# Nanobody mutants against a RelE/ParE family toxin

The target was a bacterial type II toxin-antitoxin system toxin of the RelE/ParE family.

Target sequence: MTYRVQIQPPAAEDLDAAYRWIAERSPGSAARWLDGASRAIQTLSRFPERCPLAPEHDAFQEVIRQLLYGDYRVLFTVDGSQVRVLHVRHGARRYLTPEYSSLSDA

Starting nanobody, numbered sequentially: QVQLQESGGGLVQPGGSLRLSCAASGSTSSFFFAGWYRQVPGKERELVATITRRGSEIFADSARGRFTISRGNAKNTVYLQMNNLKPEDTAVYYCWSIFLGLDFRRTWGQGTQVTVSS

A model of the two together, with the target as the first chain:
Amino acid sequence: MTYRVQIQPPAAEDLDAAYRWIAERSPGSAARWLDGASRAIQTLSRFPERCPLAPEHDAFQEVIRQLLYGDYRVLFTVDGSQVRVLHVRHGARRYLTPEYSSLSDA
Amino acid sequence: QVQLQESGGGLVQPGGSLRLSCAASGSTSSFFFAGWYRQVPGKERELVATITRRGSEIFADSARGRFTISRGNAKNTVYLQMNNLKPEDTAVYYCWSIFLGLDFRRTWGQGTQVTVSS
């Protein structure tokens, strides 16, 4: 079964910020990072439930999984035949919680 | 299905200028990342420039100071202005983009030849 992978707005902002941060030091490294991130995220089109539950799962009471790509965690959920990529966070950052509104960027 | 079409390549003398254009069709969303790679026969494609959805402009060292990248108003169009061209800039230039809400995959154009000859 092939899933449609969709980048949600918060994840798009995370990808933009990560790309820019890496590019400040090395544009070439940022390009390679984006290529690898793209390939890693595309693997979620098949067998996305192979990825373990993220720590955020317990806090949000939602099935949130993570895919590791280098030092980054790709947070996603599976919704029918879609994979919704919610965030891309550096592994050193603290886990998201509902009380802290970093997910609800409203 | 999104398709990218480059234009503006050609033959130019060293020190000259060219403006490349890339237009997307088949999508109603704005690009998230877009930019230009180039390829010399027998070598891998290399980054030239990137522009992000938020307007950040990133250049390879070989392009910094000589090239500028911009997007068109209200269109999925990306421009590369190349100034002070050198023979080593001779390559096929490929537009690339990533769009939100689609398969998160780089889409490539067919390429446009830039030749800088003395």

Everything said here about structures and binding comes from computational prediction rather than measurement.

## The CDR2 and CDR3 contacts

The first mutant changed Phe59 to Trp and Arg105 to Leu. Phe59 had grazed target Pro27, while Arg105 had packed against and hydrogen-bonded to target Gln42. It scored below the starting design, which remained the incumbent. Trp59 added no contact, Leu105 could not hydrogen-bond through its side chain, and binder Phe104 also lost its backbone bond to Gln42. Either mutation could have been responsible.

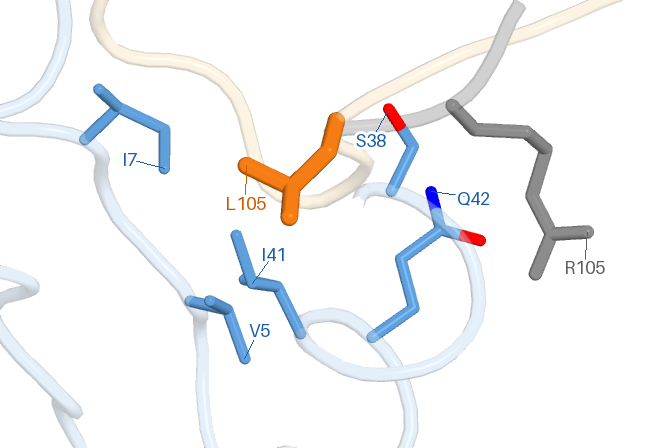
Arg105 to Leu near target Gln42, with the old side chain gray, the new one orange and target residues blue. Only one of the repeated predictions is pictured each time, with dashes for its possible hydrogen bonds; only those that persist from model to model count as bonds in the text.

Arg54 to Ser was next paired with Arg105 to Glu, again replacing the Gln42 contact. Arg54 had formed a salt bridge with target Glu13 and packed on Asp16, but lay near the like-charged Arg20. The score was about level, and neither mutation was kept. Ser54 hydrogen-bonded to Asp16 and Glu105 made no lasting contact, so a gain may have offset a loss.

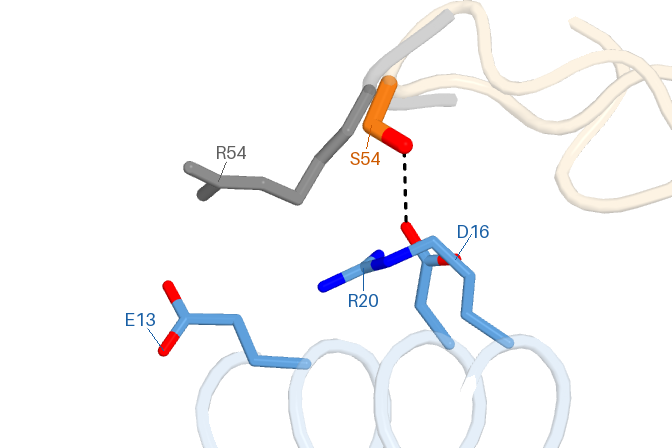
Arg54 to Ser beside target Glu13, Asp16 and Arg20.

Phe104 to Leu and Arg106 to Lys followed. Phe104 had nestled among target Ile7, Leu15, Ser38 and Ile41, and Arg106 had formed a salt bridge with target Asp35. This mutant roughly tied with the incumbent and was set aside. Leu104 kept the packing without the original backbone hydrogen bonds, and Lys106 kept the salt bridge, consistent with conservative substitutions.

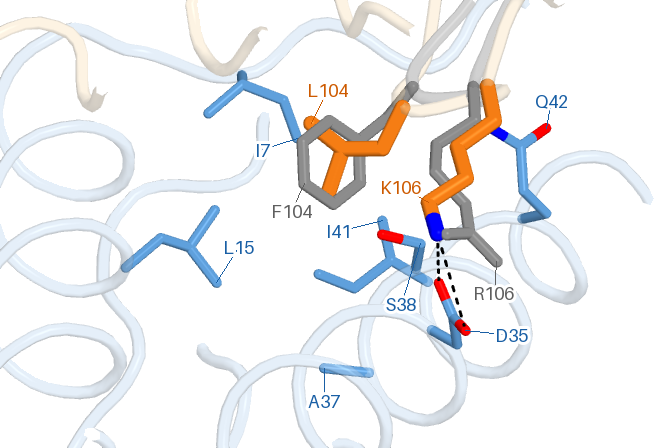
Phe104 to Leu and Arg106 to Lys, with target Ile7, Leu15, Asp35 and Ile41.

Thr52 to Leu replaced a CDR2 residue that only brushed target Asp16. The mutant was inferior by the score. Leu52 reached target Tyr19 and Arg20, but binder Phe32, Ser56 and Leu100 each lost packing, suggesting that these surroundings accommodated the extra bulk poorly.

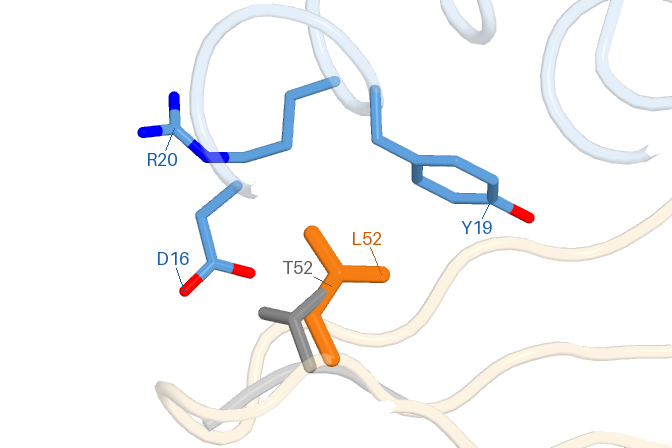
Thr52 to Leu beside target Asp16, Tyr19 and Arg20.

## The hydrophobic pocket and the interface edges

Phe104 to Arg altered the residue in the pocket lined by target Ile7, Leu15 and Ile41. It scored far below the incumbent, and no reliable binding arrangement was predicted. Burying a charge among these nonpolar side chains was probably too costly.

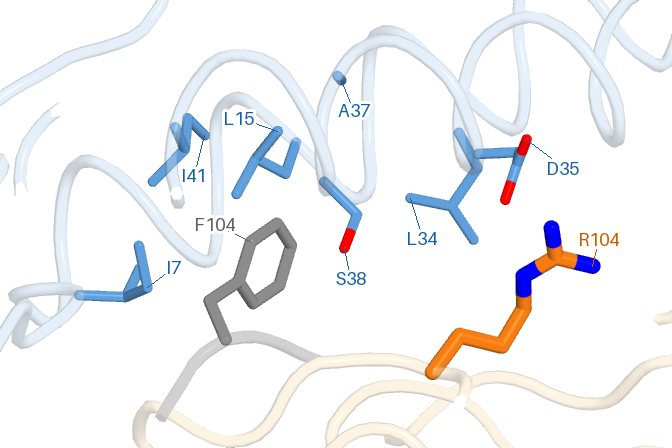
Phe104 to Arg, laid onto the earlier design's pose, among target Ile7, Leu15, Leu34 and Ile41.

Asp103, which lightly touched target Val5 and Gln42, was changed to Leu. The score fell below the incumbent's. Leu103 made a backbone hydrogen bond to Gln42 but found no packing partner, so a hydrophobic side chain apparently offered little here.

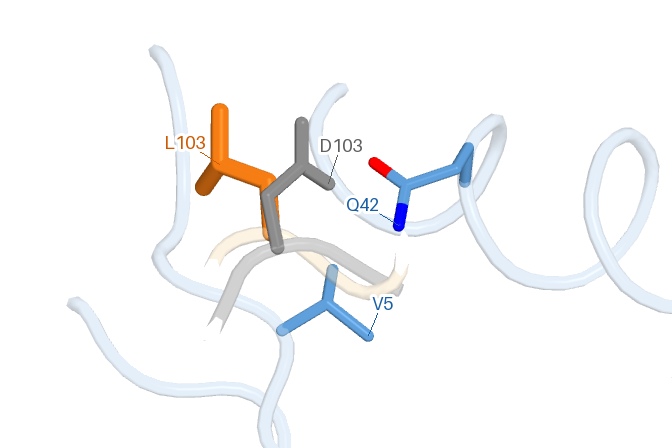
Asp103 to Leu near target Val5 and Gln42.

Ile58 to Arg was combined with Phe104 to Trp. Ile58 had rested on target Tyr19, Ala23 and Pro27, and Phe104 had filled the pocket. The pair was far inferior by the score, and the model could not place the nanobody with confidence. A charge on a nonpolar patch, an oversized ring, or both could account for this.

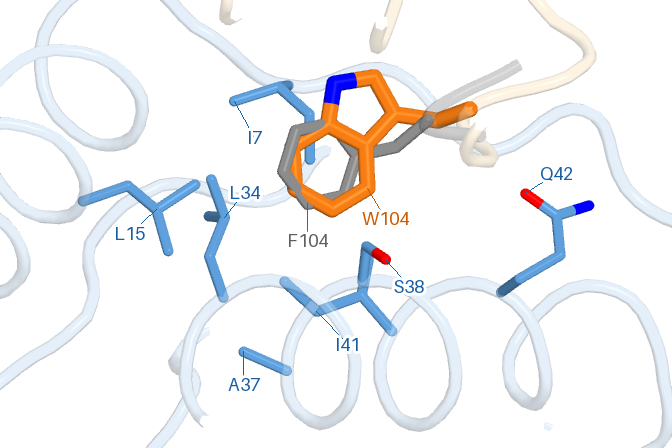
Phe104 to Trp among target Ile7, Leu15, Leu34 and Ile41.

Ser56 to Pro changed a residue lying against target Arg20. This mutant scored below the incumbent. Pro56 kept that contact and gained a backbone hydrogen bond to target Tyr19, but binder Thr50 lost its bond to Tyr19, and Leu47 and Ile98 lost packing. The rigid proline may have shifted the fit.

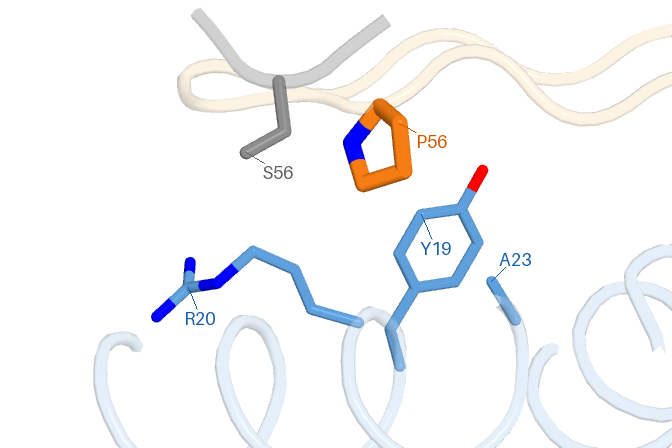
Ser56 to Pro beside target Tyr19, Arg20 and Ala23.

## The helical face around target Asp16 and Tyr19

Ser29 to Asp was tried with Arg54 to Ser. Ser29 had no persistent target contact, and Arg54 sat between target Glu13 and Arg20. The mutant scored above the incumbent and replaced it. Ser54 hydrogen-bonded to target Asp16, while Asp29 stayed clear of the target. Relief of repulsion from Arg20 plausibly helped, although neither mutation was tested alone.

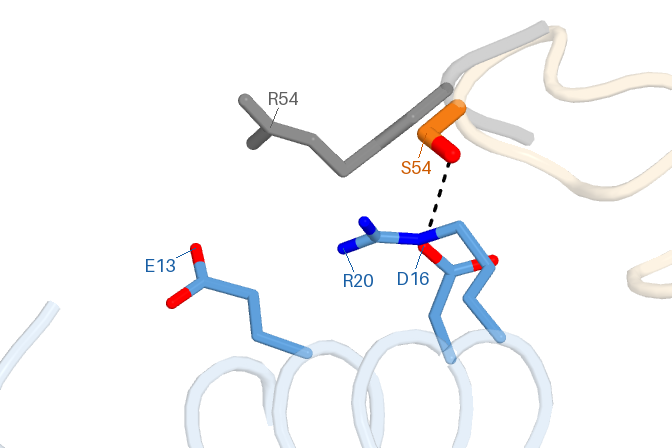
Arg54 to Ser with target Glu13, Asp16 and Arg20.

Ile58 to Val and Arg106 to Lys altered the contacts with the target's Tyr19, Ala23 and Pro27 patch and with its Asp35, respectively. The score was essentially unchanged, and the incumbent stayed. Val58 covered the same patch and Lys106 preserved the salt bridge, which probably explains the tie.

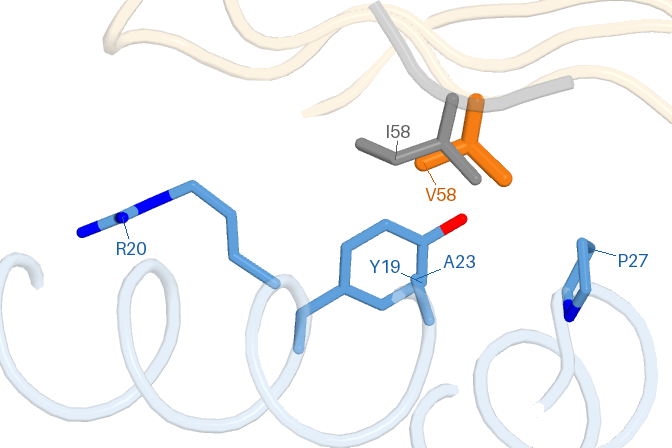
Ile58 to Val against target Tyr19, Ala23 and Pro27.

Ser56 to Tyr came with Asp103 to Thr. Ser56 had touched target Arg20, and Asp103 now packed on target Val5 and hydrogen-bonded to its backbone. The mutant scored far below the incumbent. Tyr56 still met Arg20, but Thr103 scarcely reached Val5, and binder Phe104 lost contact with target Leu34. A loosened CDR3 was one possible cause, though the tyrosine could also have contributed.

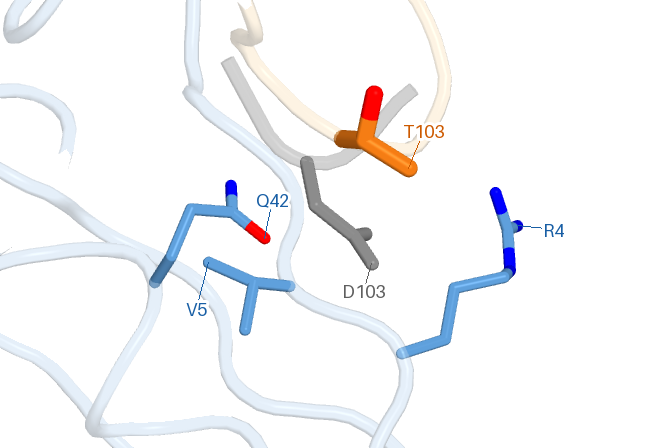
Asp103 to Thr near target Arg4, Val5 and Gln42.

Thr52 to Leu was then combined with Ile58 to Val. In this incumbent, Thr52 hydrogen-bonded to target Asp16, and both residues touched target Tyr19. The combination was superior by the score and was carried forward. Leu52 packed on Asp16 and Tyr19 and Val58 kept its patch, although binder Arg106 lost its salt bridge. Since Leu52 had earlier lowered the score, the smaller Val58 or Ser54 may have made room for it.

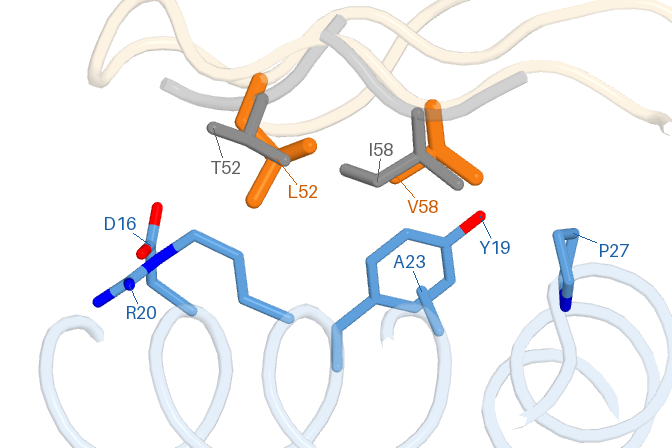
Ile58 to Val and Thr52 to Leu along target Asp16, Tyr19, Ala23 and Pro27.

Ser54 to Tyr replaced the small side chain hydrogen-bonded to target Asp16. The score dropped far below the incumbent's. Tyr54 lay against target Glu13 and Asp16 without that bond, and binder Phe104 lost contacts with target Leu34 and Ser38. This acidic spot seemed to suit a compact hydrogen-bond donor better than a ring.

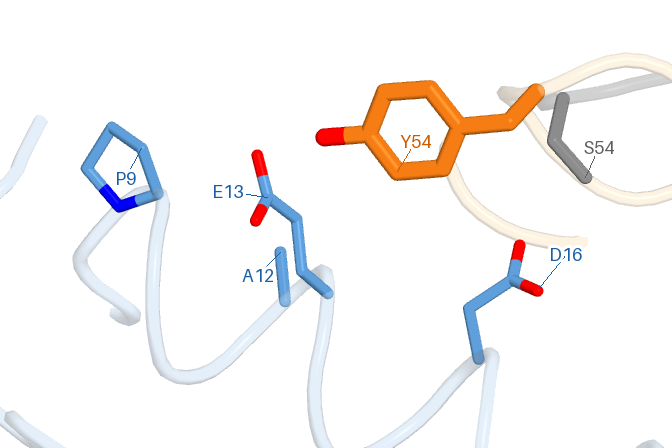
Ser54 to Tyr beside target Glu13 and Asp16.

Phe32, a CDR1 residue resting on target Ala12, was changed to Asn. The mutant scored above the incumbent and took its place. Asn32 kept the contact and hydrogen-bonded to the Ala12 backbone, while binder Phe33 gained packing on target Leu15 and Asp16. The smaller amide probably let the loop settle closer to the helix.

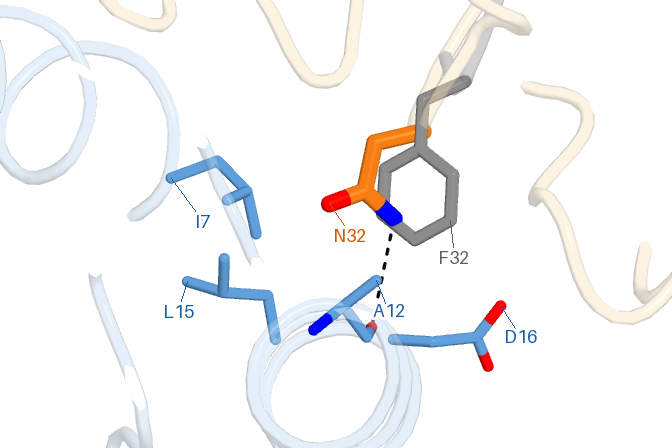
Phe32 to Asn near target Ala12, Leu15 and Asp16.

## The charged rim and the Leu34 surface

Ser54 to Arg was paired with Arg106 to Glu. Ser54 had hydrogen-bonded to target Asp16, whereas Arg106 now only skimmed the helix around target Asp35. The mutant was far inferior by the score and yielded no dependable pose. The mutations could have put like charges near target Arg20 and Asp35, respectively, but their effects were not separated.

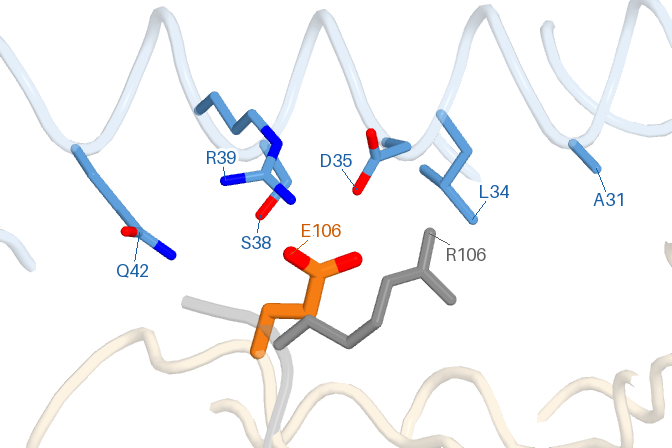
Arg106 to Glu near target Asp35, Ser38 and Arg39.

Arg53 to Met accompanied Ser56 to Asp. Arg53 had touched target Ala12 and made a backbone hydrogen bond to Asp16, and Ser56 had lain against target Arg20. The result scored below the incumbent. Met53 kept those contacts, and Asp56 formed a salt bridge with Arg20 but approached the like-charged Asp16. That repulsion, or binder Asn32 losing its hold on Ala12, may have outweighed the gain.

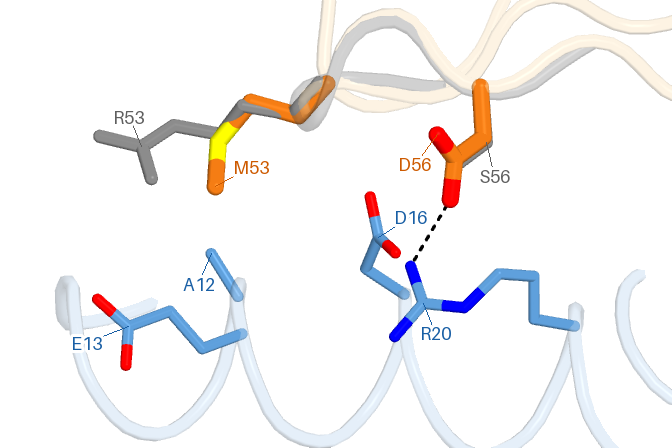
Arg53 to Met and Ser56 to Asp, with target Ala12, Glu13, Asp16 and Arg20.

Ile98 to Val shortened a side chain packed against target Leu34. It scored far below the incumbent. Val98 hardly reached Leu34, and binder Asn32 lost its hydrogen bond, suggesting that even one carbon mattered in this hydrophobic core.

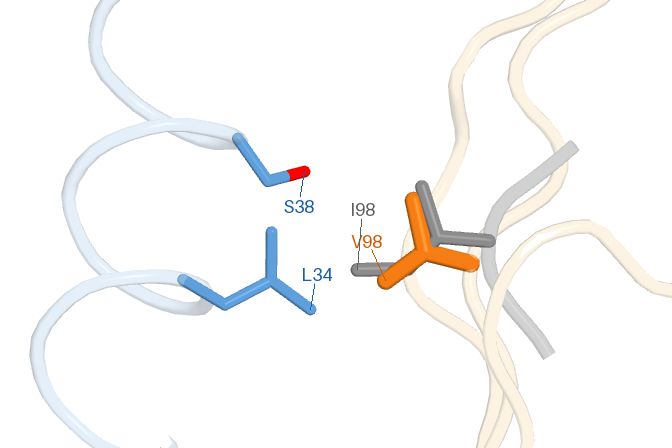
Ile98 to Val beside target Leu34 and Ser38.

Phe104 to Leu was tested alone, with Phe104 now contacting target Ile7, Leu15, Leu34, Ser38 and Ile41. The mutant was far inferior by the score. Leu104 touched only Ile7, Ile41 and Gln42, and binder Leu100 and Asn32 lost hydrogen bonds. Leucine had been tolerated earlier alongside Lys106, so the need for the ring apparently depended on the surrounding design.

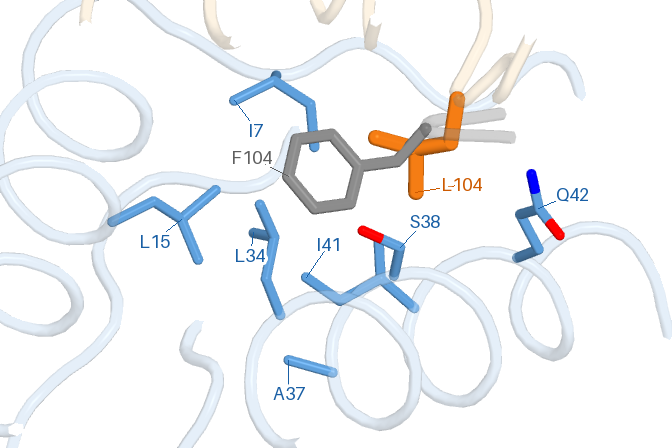
Phe104 to Leu among target Ile7, Leu15, Leu34 and Ile41.

## The interface as a whole

The best design carried Ser29 to Asp, Phe32 to Asn, Thr52 to Leu, Arg54 to Ser and Ile58 to Val. It scored far above the starting nanobody, with a confidently predicted interface.

Final sequence: QVQLQESGGGLVQPGGSLRLSCAASGSTDSFNFAGWYRQVPGKERELVATILRSGSEVFADSARGRFTISRGNAKNTVYLQMNNLKPEDTAVYYCWSIFLGLDFRRTWGQGTQVTVSS

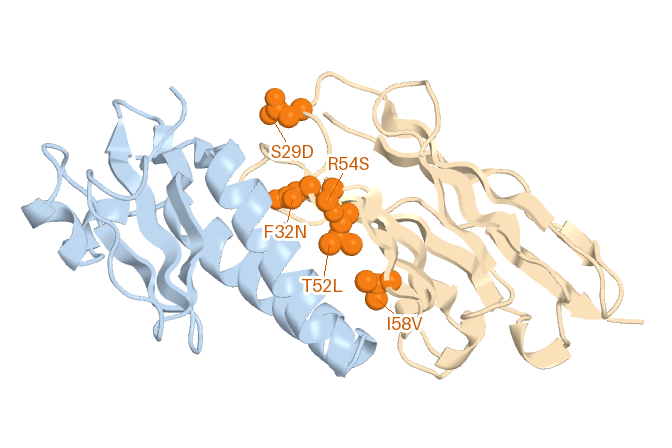
The final complex, with the target pale blue, the binder pale orange and side chains that differ from the start as orange spheres.

The predictions favored a hydrophobic core, with binder Phe104 in the target's Ile7, Leu15 and Ile41 pocket and Ile98 against target Leu34, alongside binder Phe33 and Trp96. Binder Leu100 and Asp103 hydrogen-bonded to the backbone of the adjacent target strand. Around target Tyr19, the preferred set was aliphatic residues at binder positions 52 and 58, with Thr50 supplying a hydrogen bond. Small polar side chains were favored at 32 and 54, facing the target's Ala12 backbone and Asp16.

The predictions argued against a charge in the pocket, smaller side chains at 98 or 104 in the final design, tyrosine at 54, proline at 56 and leucine at 103. Salt bridges appeared dispensable, as the best design had neither of the original ones.